The surface this nanobody covers is a patch of β-strands and adjoining loops, where exposed hydrophobic side chains lie among lysines and other polar residues. It belongs to a carboxypeptidase regulatory-like domain-containing protein from Bacteroidota.

Target: MFLLLISCGSKPNDFYQGLVMDKNGNLIENVSIFEEYDTENRLKTNKKGYFKLNRTSDRIQSLVFVKEGFKTDTIPTVWAQHGEKLNYQFIKNDTTVVRLKTVKSK

Starting nanobody: QVQLQESGGGLVQAGGSLRLSCKASGILFRDYLTTWYRQAPGKERELVALIYPRNINETVDSVKGRFTISRDNVQNTVYLEMNNLKPEDTAVYYCNAFNVESEDEYWGQGTQVTVSS

Here is the predicted structure of the unmutated complex.
């Protein structure tokens, strides 16, 4: 994973935020969200599927989303694409929407 | 003292358009997650569209491409533009404001939308 601190332009927030819904757009309460490498740093979405999780470090890492009945998803928060511009989700002003997929009935 | 007042509902032919408005007093919409819900007779209330405090908006799959939610922070009003209306869109539409940190929640009284075939 390539890590670069960007001093030009706005800095990422010191927290993650987002909204979690299913494929049909239903907001999902009680989804556990935690940092991939700092798994003790976690919380659950509120009754509107919203979360705001403080970042524990400047480390670039993904967020993990866990809820019974849904496939666990691990989603990057920062990545580089062709060129040098970093792409962000969860840690800038705009709120990222996560769509979880249901697992098939057991 | 917080009031959300919906307007803009009515009777429209299938394929037609309506714009719903939700005007707030006592709060600023820019600080709230604002959601349009609808409830048809005999059905559970369902989410239709939402707009985050920082201008990100989403619509559910059943209305995606037909409905658009927006916010005017100067007028303190949230809109739902509804296009290509279908009879299954018939419902009472409710505006909801929710502060994601304090969890304060407010509802409007609803506005009826009726789509005739």
């Amino acid at each position: 994973m390539f890590l670069l601190l960007i001093s030009c332009g706005s800095k990422p927030n010191d927290f993650y935020q987002g909204l979690v819904m299913d494929k049909n757009g239903n907001l999902i309460e009680n989804v556990s969200i935690f940092e991939e490498y700092d798994t003790e740093n976690r919380l659950k979405t509120n009754k509107k599927g919203y979360f705001k999780l403080n970042r524990t470090s400047d480390r670039i890492q993904s967020l993990v989303f866990v809820k019974e009945g849904f496939k666990t998803d691990t989603i990057p928060t920062v990545w580089a694409q062709h060129g040098e511009k970093l792409n962000y989700q969860f840690i800038k002003n705009d709120t990222t929407v996560v769509r979880l997929k249901t697992v098939k009935s057991k | 003292q917080v009031q959300l007042q919906e307007s803009g509902g009515g009777l429209v032919q299938a394929g037609g358009s309506l714009r719903l408005s939700c005007k707030a007093s006592g709060i600023l919409f820019r600080d709230y997650l604002t959601t349009w819900y609808r409830q048809a007779p005999g059905k559970e209330r369902e989410l239709v569209a939402l707009i985050y405090p920082r201008n990100i908006n989403e619509t559910v799959d059943s209305v995606k491409g037909r409905f658009t939610i927006s916010r005017d922070n100067v007028q303190n009003t949230v809109y739902l533009e509804m296009n290509n209306l279908k009879p299954e869109d018939t419902a009472v539409y409710y505006c909801n404001a929710f502060n994601v940190e304090s969890e304060d929640e407010y509802w409007g009284q609803g506005t009826q939308v009726t789509v005739s075939s």

Every structure and outcome here comes from computation, with no affinity measured. Numbering runs sequentially along each chain rather than by an antibody scheme. The starting design is the initial running best, and each mutant is built on the running best and compared with it.

Following Y52->L/I56->L, the complex shows improved predicted binding. In CDR2, L52 rests against target L19 and T95, as the tyrosine did, while L56 gives up the isoleucine's contact with target D94. The pose shifts, costing binder E58 its salt bridge to target R99 and binder V60 its contact with target G25. These contacts don't explain the gain, but the mutant becomes the running best.

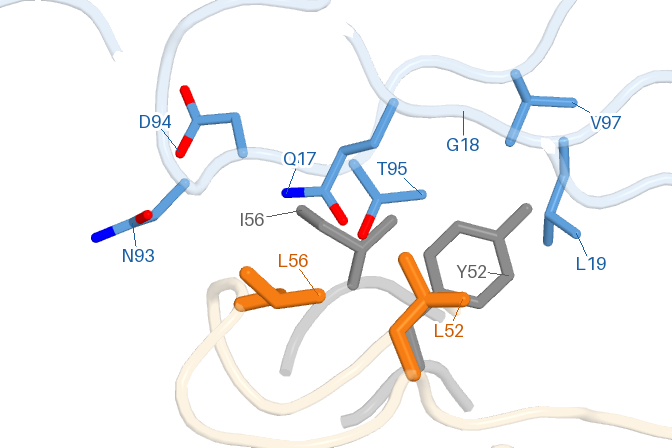
Y52->L/I56->L near target L19, D94 and T95, with old side chains gray, new ones orange and target residues blue. These views use one predicted model apiece and draw its polar contacts as dashes; only those that persist from model to model count as bonds in the text.

If P53->N/L56->P/N57->F were made, binding would be expected to improve greatly. None of these CDR2 positions held the target steadily before. Now N53 hydrogen-bonds to target T95 and the K92 backbone and leans on N93, while F57 covers target T95 and V97. P56 stays uninvolved, and binder L33 reaches target L19. An amide facing the polar loop and a ring over the hydrophobic strand plausibly both help. All three replacements carry forward.

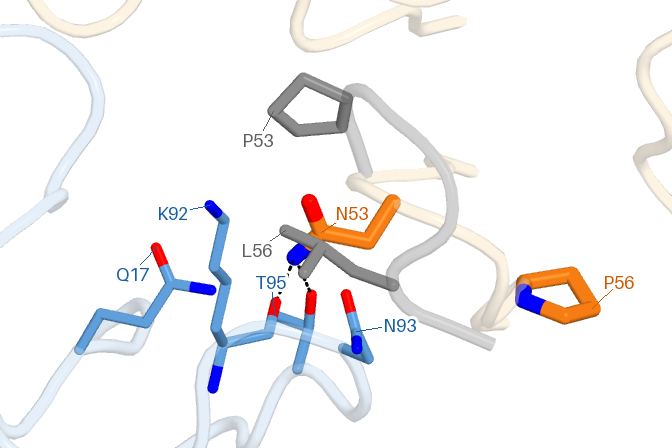
P53->N/L56->P near target K92, N93 and T95, with the old binder laid onto the new pose.

The L50->F/F57->D/V100->P mutant is predicted to engage the target far less strongly than the running best, with no reliable pose. Binder L50 sat against target L19, and F57 against target T95 and V97. In CDR3, V100 touched target Y50 and hydrogen-bonded through its backbone to target N46. Aspartate puts charge on a greasy spot and proline constrains that backbone, so either could be responsible.

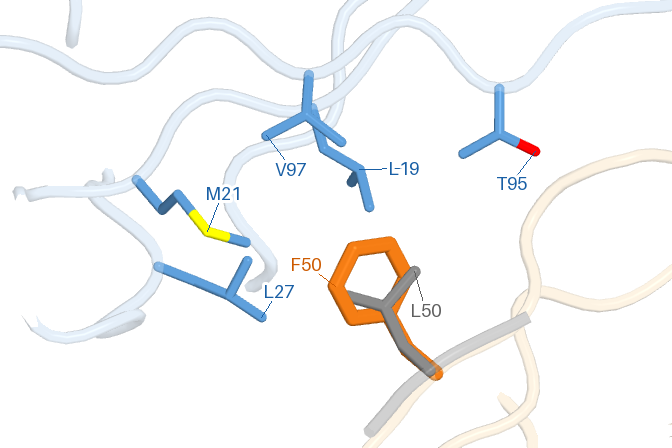
L50->F near target L19, M21 and V97.

The L52->M/N55->S/N96->R form grips the target far less tightly in the model, and its placement is uncertain. Binder L52 had contacted target Y50 and T95, with a backbone hydrogen bond to T95, and N55 had bonded to target D94 and the T95 backbone. Binder N96 only grazed target K48, where an arginine might be repelled.

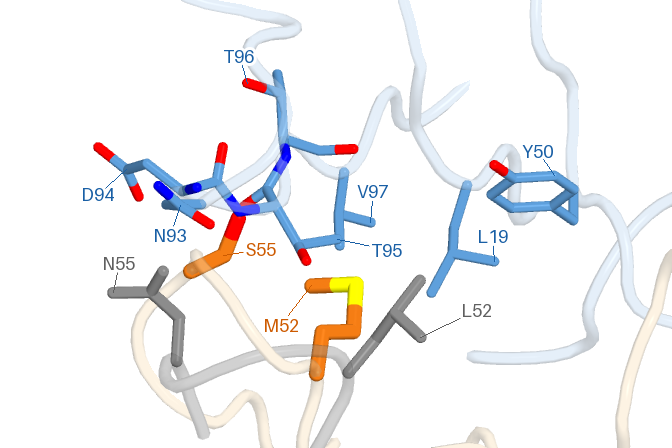
L52->M/N55->S near target Y50, D94 and T95, with the mutant laid onto the earlier design's pose.

Carrying L50->F/R54->Q/F57->W, the modelled complex appears less stable than the running best. F50 extends the leucine's reach from target L19 to M21 and V97, and Q54 drops a marginal touch on target N93. W57, however, loses the phenylalanine's hold on target T95 and V97. The two enlarged side chains may be competing for space over that valine.

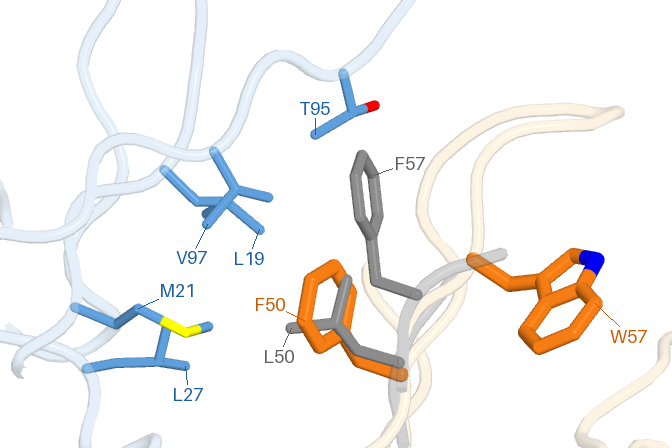
L50->F/F57->W near target L19, M21, T95 and V97.

Following N55->I/V100->I/E103->W, predicted binding is severely impaired, and no convincing pose emerges. Isoleucine has no polar side-chain group to replace binder N55's hydrogen bond to target D94. The other replacements add bulk in CDR3, where V100 met target N46 and Y50 and E103 skimmed target N46 and K47.

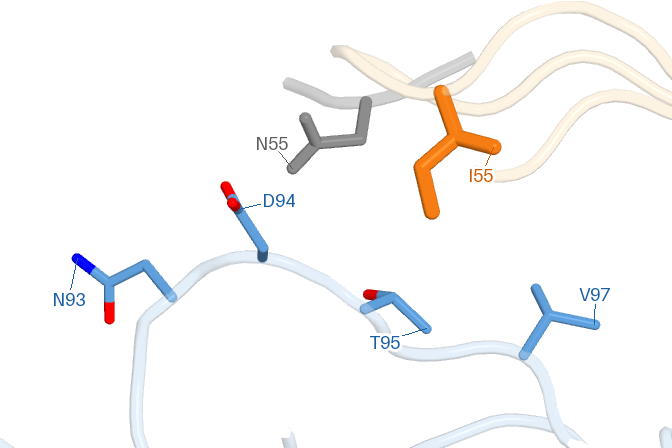
N55->I near target N93, D94 and T95.

If N55->D/V100->F/E103->L were made, binding would probably be badly compromised, with the model unable to place the binder confidently. The same contacts are at stake. Aspartate would face target D94 with a like charge, and E103->L removes an acid near target K47, though the bulkier F100 could also contribute.

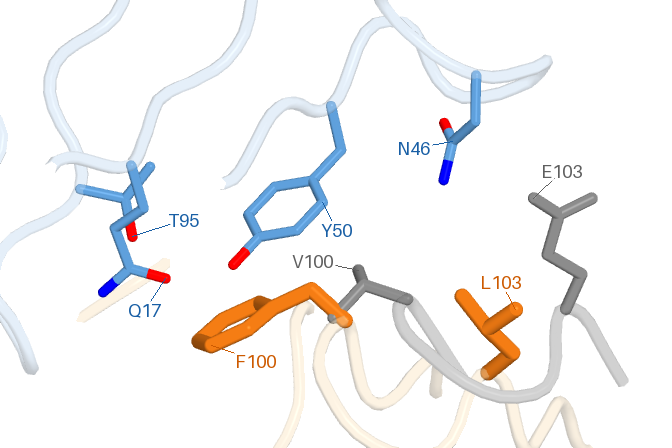
V100->F/E103->L near target N46 and Y50.

The N53->G/F57->R mutant is predicted to engage the target about as strongly as the running best. G53 loses the asparagine's hydrogen bonds and merely brushes target T95. R57 keeps the phenylalanine's contact with target V97 and adds a hydrogen bond to the T95 backbone, perhaps offsetting that loss. The running best stays as it is.

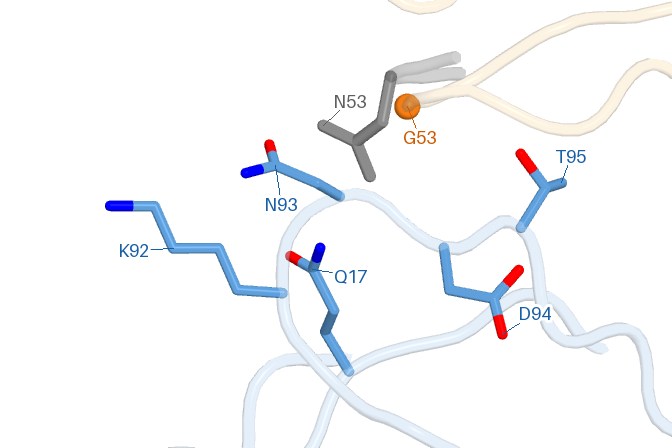
N53->G near target K92, N93 and T95.

The L33->F/E105->Y form is computed to grip the target far less tightly and finds no dependable pose. L33 in CDR1 lay against target L19 and K48, while E105 in CDR3 formed salt bridges with target K47 and K48. Tyrosine cannot supply that charge, a plausible cause, although the larger ring at 33 may share the blame.

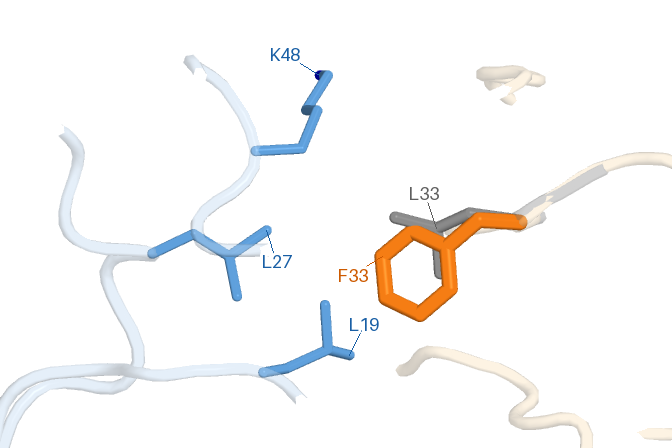
L33->F near target L19, L27 and K48, with the mutant laid onto the earlier design's pose.

Carrying L28->I/N55->T/E58->I, the predicted complex appears more stable than the running best. T55 preserves the asparagine's hydrogen bonds to target D94 and the T95 backbone, and now nestles against T95 instead of D94. Binder position 28 still has no lasting contact, and 58 still only grazes target R99. Meanwhile binder F57 gains target M21 and R99, so better seating of CDR2 may explain the gain. This becomes the running best.

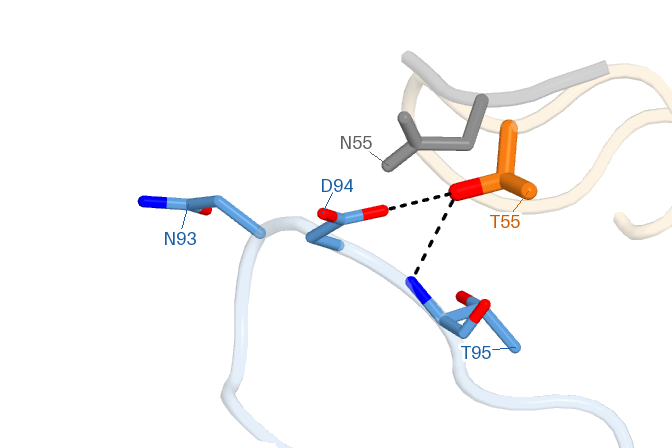
N55->T near target N93, D94 and T95.

Following L33->E/N53->S/F98->I, the complex shows greatly impaired predicted binding and no trustworthy pose. Glutamate brings a charge to where binder L33 met hydrophobic target L19. Serine shortens the side chain that bonded to target K92 and T95, and isoleucine removes the CDR3 ring that spanned target N46, K47 and K48.

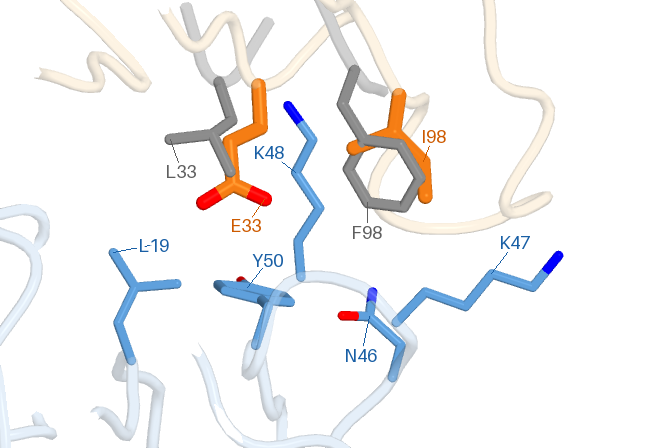
F98->I/L33->E near target L19, N46, K47 and K48.

If L33->E/F57->Y/T59->V were made, binding would probably be heavily compromised, and the pose is again unresolved. Binder F57 lay on target M21, V97 and R99, and T59 on M21. Their replacements are fairly conservative, which points suspicion at E33. Nearby target K48 may not repay the cost of setting an acid against target L19.

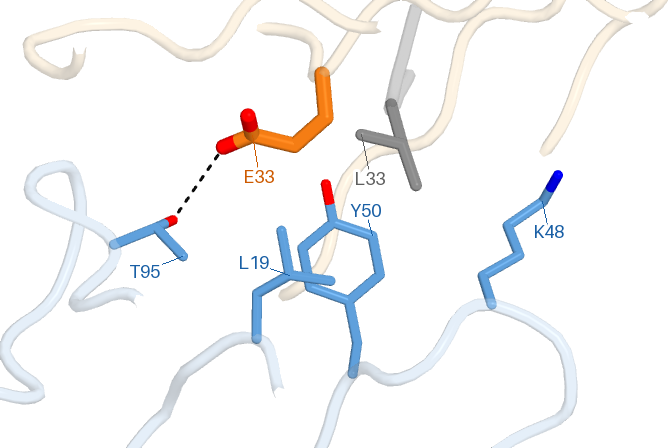
L33->E near target L19 and K48.

The L52->Y/N53->H/E101->W mutant is expected to engage the target far less strongly than the running best. Y52 retains target Y50 but loses the leucine's contacts with target L19 and T95, including the backbone hydrogen bond. H53 loses the asparagine's bonds to the target loop, and W101 forfeits CDR3's salt bridge to target K52. The rings seem to fit poorly where smaller side chains made specific contacts.

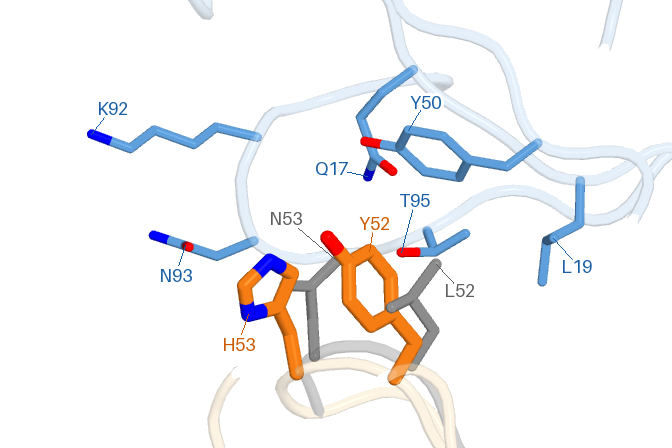
L52->Y/N53->H near target L19, Y50, K92 and T95.

The L33->F/F57->R/V100->F form grips the target far less tightly, by prediction. F33 adds target L27 to its contacts, and F100 adds target L19 but loses the bond to target N46. R57 now scarcely reaches target V97, and binder L52, N53 and T55 lose their backbone-mediated hydrogen bonds. Since R57 was tolerated alongside G53, the new rings may be prying CDR2 away.

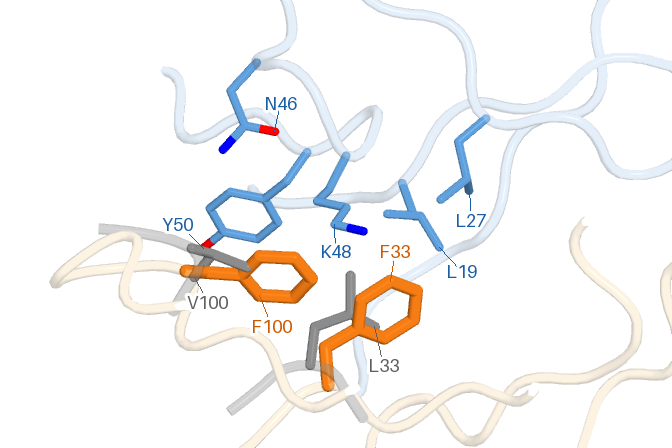
L33->F/V100->F near target L19, L27, N46 and Y50.

Carrying L52->S/F98->M, the computed complex appears far less stable than the running best. S52 hardly reaches target T95 and abandons L19 and Y50, while M98 keeps only target K48 of the ring's partners. The pose shifts, breaking framework Y37's hydrogen bond to target K48. New contacts, such as binder E103's bond to target N46, apparently cannot make up for the lost packing.

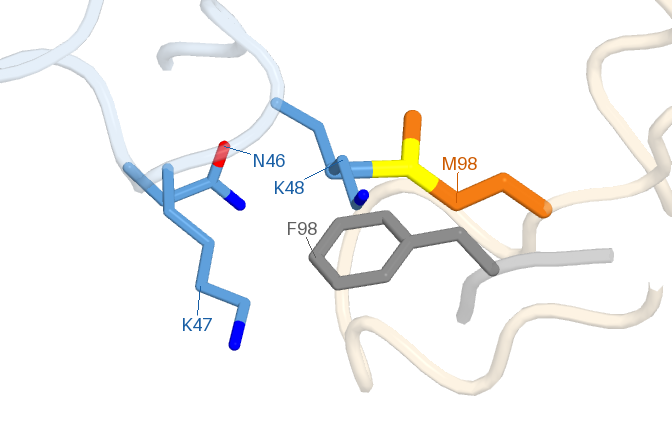
F98->M near target N46, K47 and K48.

Following F57->I/V100->I, the complex shows impaired predicted binding. I57 keeps target V97 but not M21 or R99, and I100 keeps target Y50 but loses the backbone bond to N46. Binder L50 gains target L27 as binder L33 loses target L19. Hydrophobicity alone seems insufficient, with shape mattering too.

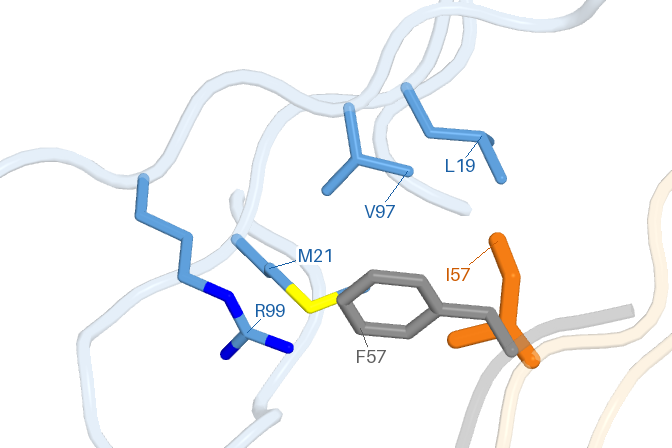
F57->I near target M21, V97 and R99.

If F57->L/T59->K/E105->V were made, binding would probably be severely compromised, with no credible pose. Leucine offers less surface than the ring that covered target M21, V97 and R99. Lysine puts a positive charge where binder T59 touched target M21, and valine cannot form E105's salt bridges to target K47 and K48.

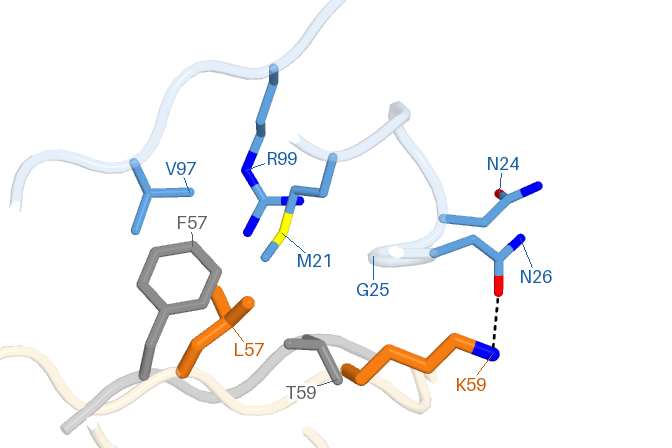
T59->K/F57->L near target M21, V97 and R99.

The best design overall is the L28->I/N55->T/E58->I mutant, which also inherits L52, N53, P56 and F57. It has a confidently modelled interface and is predicted to bind far better than the start.

Final nanobody: QVQLQESGGGLVQAGGSLRLSCKASGIIFRDYLTTWYRQAPGKERELVALILNRTPFITVDSVKGRFTISRDNVQNTVYLEMNNLKPEDTAVYYCNAFNVESEDEYWGQGTQVTVSS

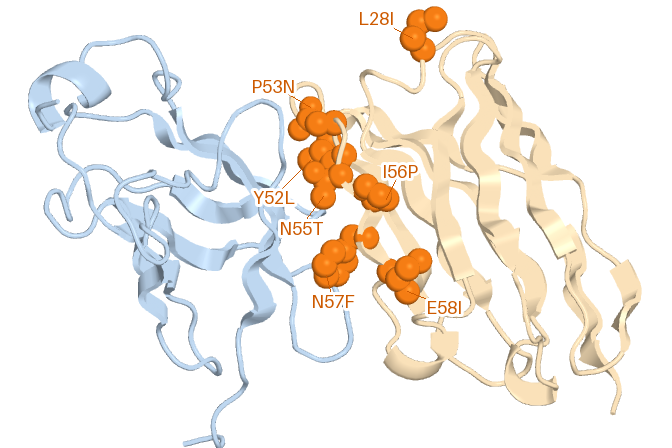
The whole final complex, with the target pale blue, the binder pale orange and side chains that differ from the start as orange spheres.

Replacements always come in groups here, so individual preferences are inferences. Over target L19 and Y50, the predictions favor modest aliphatic side chains: binder L33, L50, L52 and V100. They favor phenylalanine at binder 57, across target M21, V97 and R99, and at binder 98, against target N46 to K48. The target's K92 to T95 loop suits compact hydrogen-bonding residues such as binder N53 and T55, although G53 is tolerated when paired with R57. Target K47, K48 and K52 call for the acids at binder 101 and 105, with framework Y37 also bonding to K48.

The predictions argue against acids at binder 33, 55 or 57, against larger rings crowded around target L19, and against giving up the CDR3 salt bridges. Extra hydrophobic contact looks a poor trade whenever it costs the hydrogen bonds that seat CDR2 and CDR3.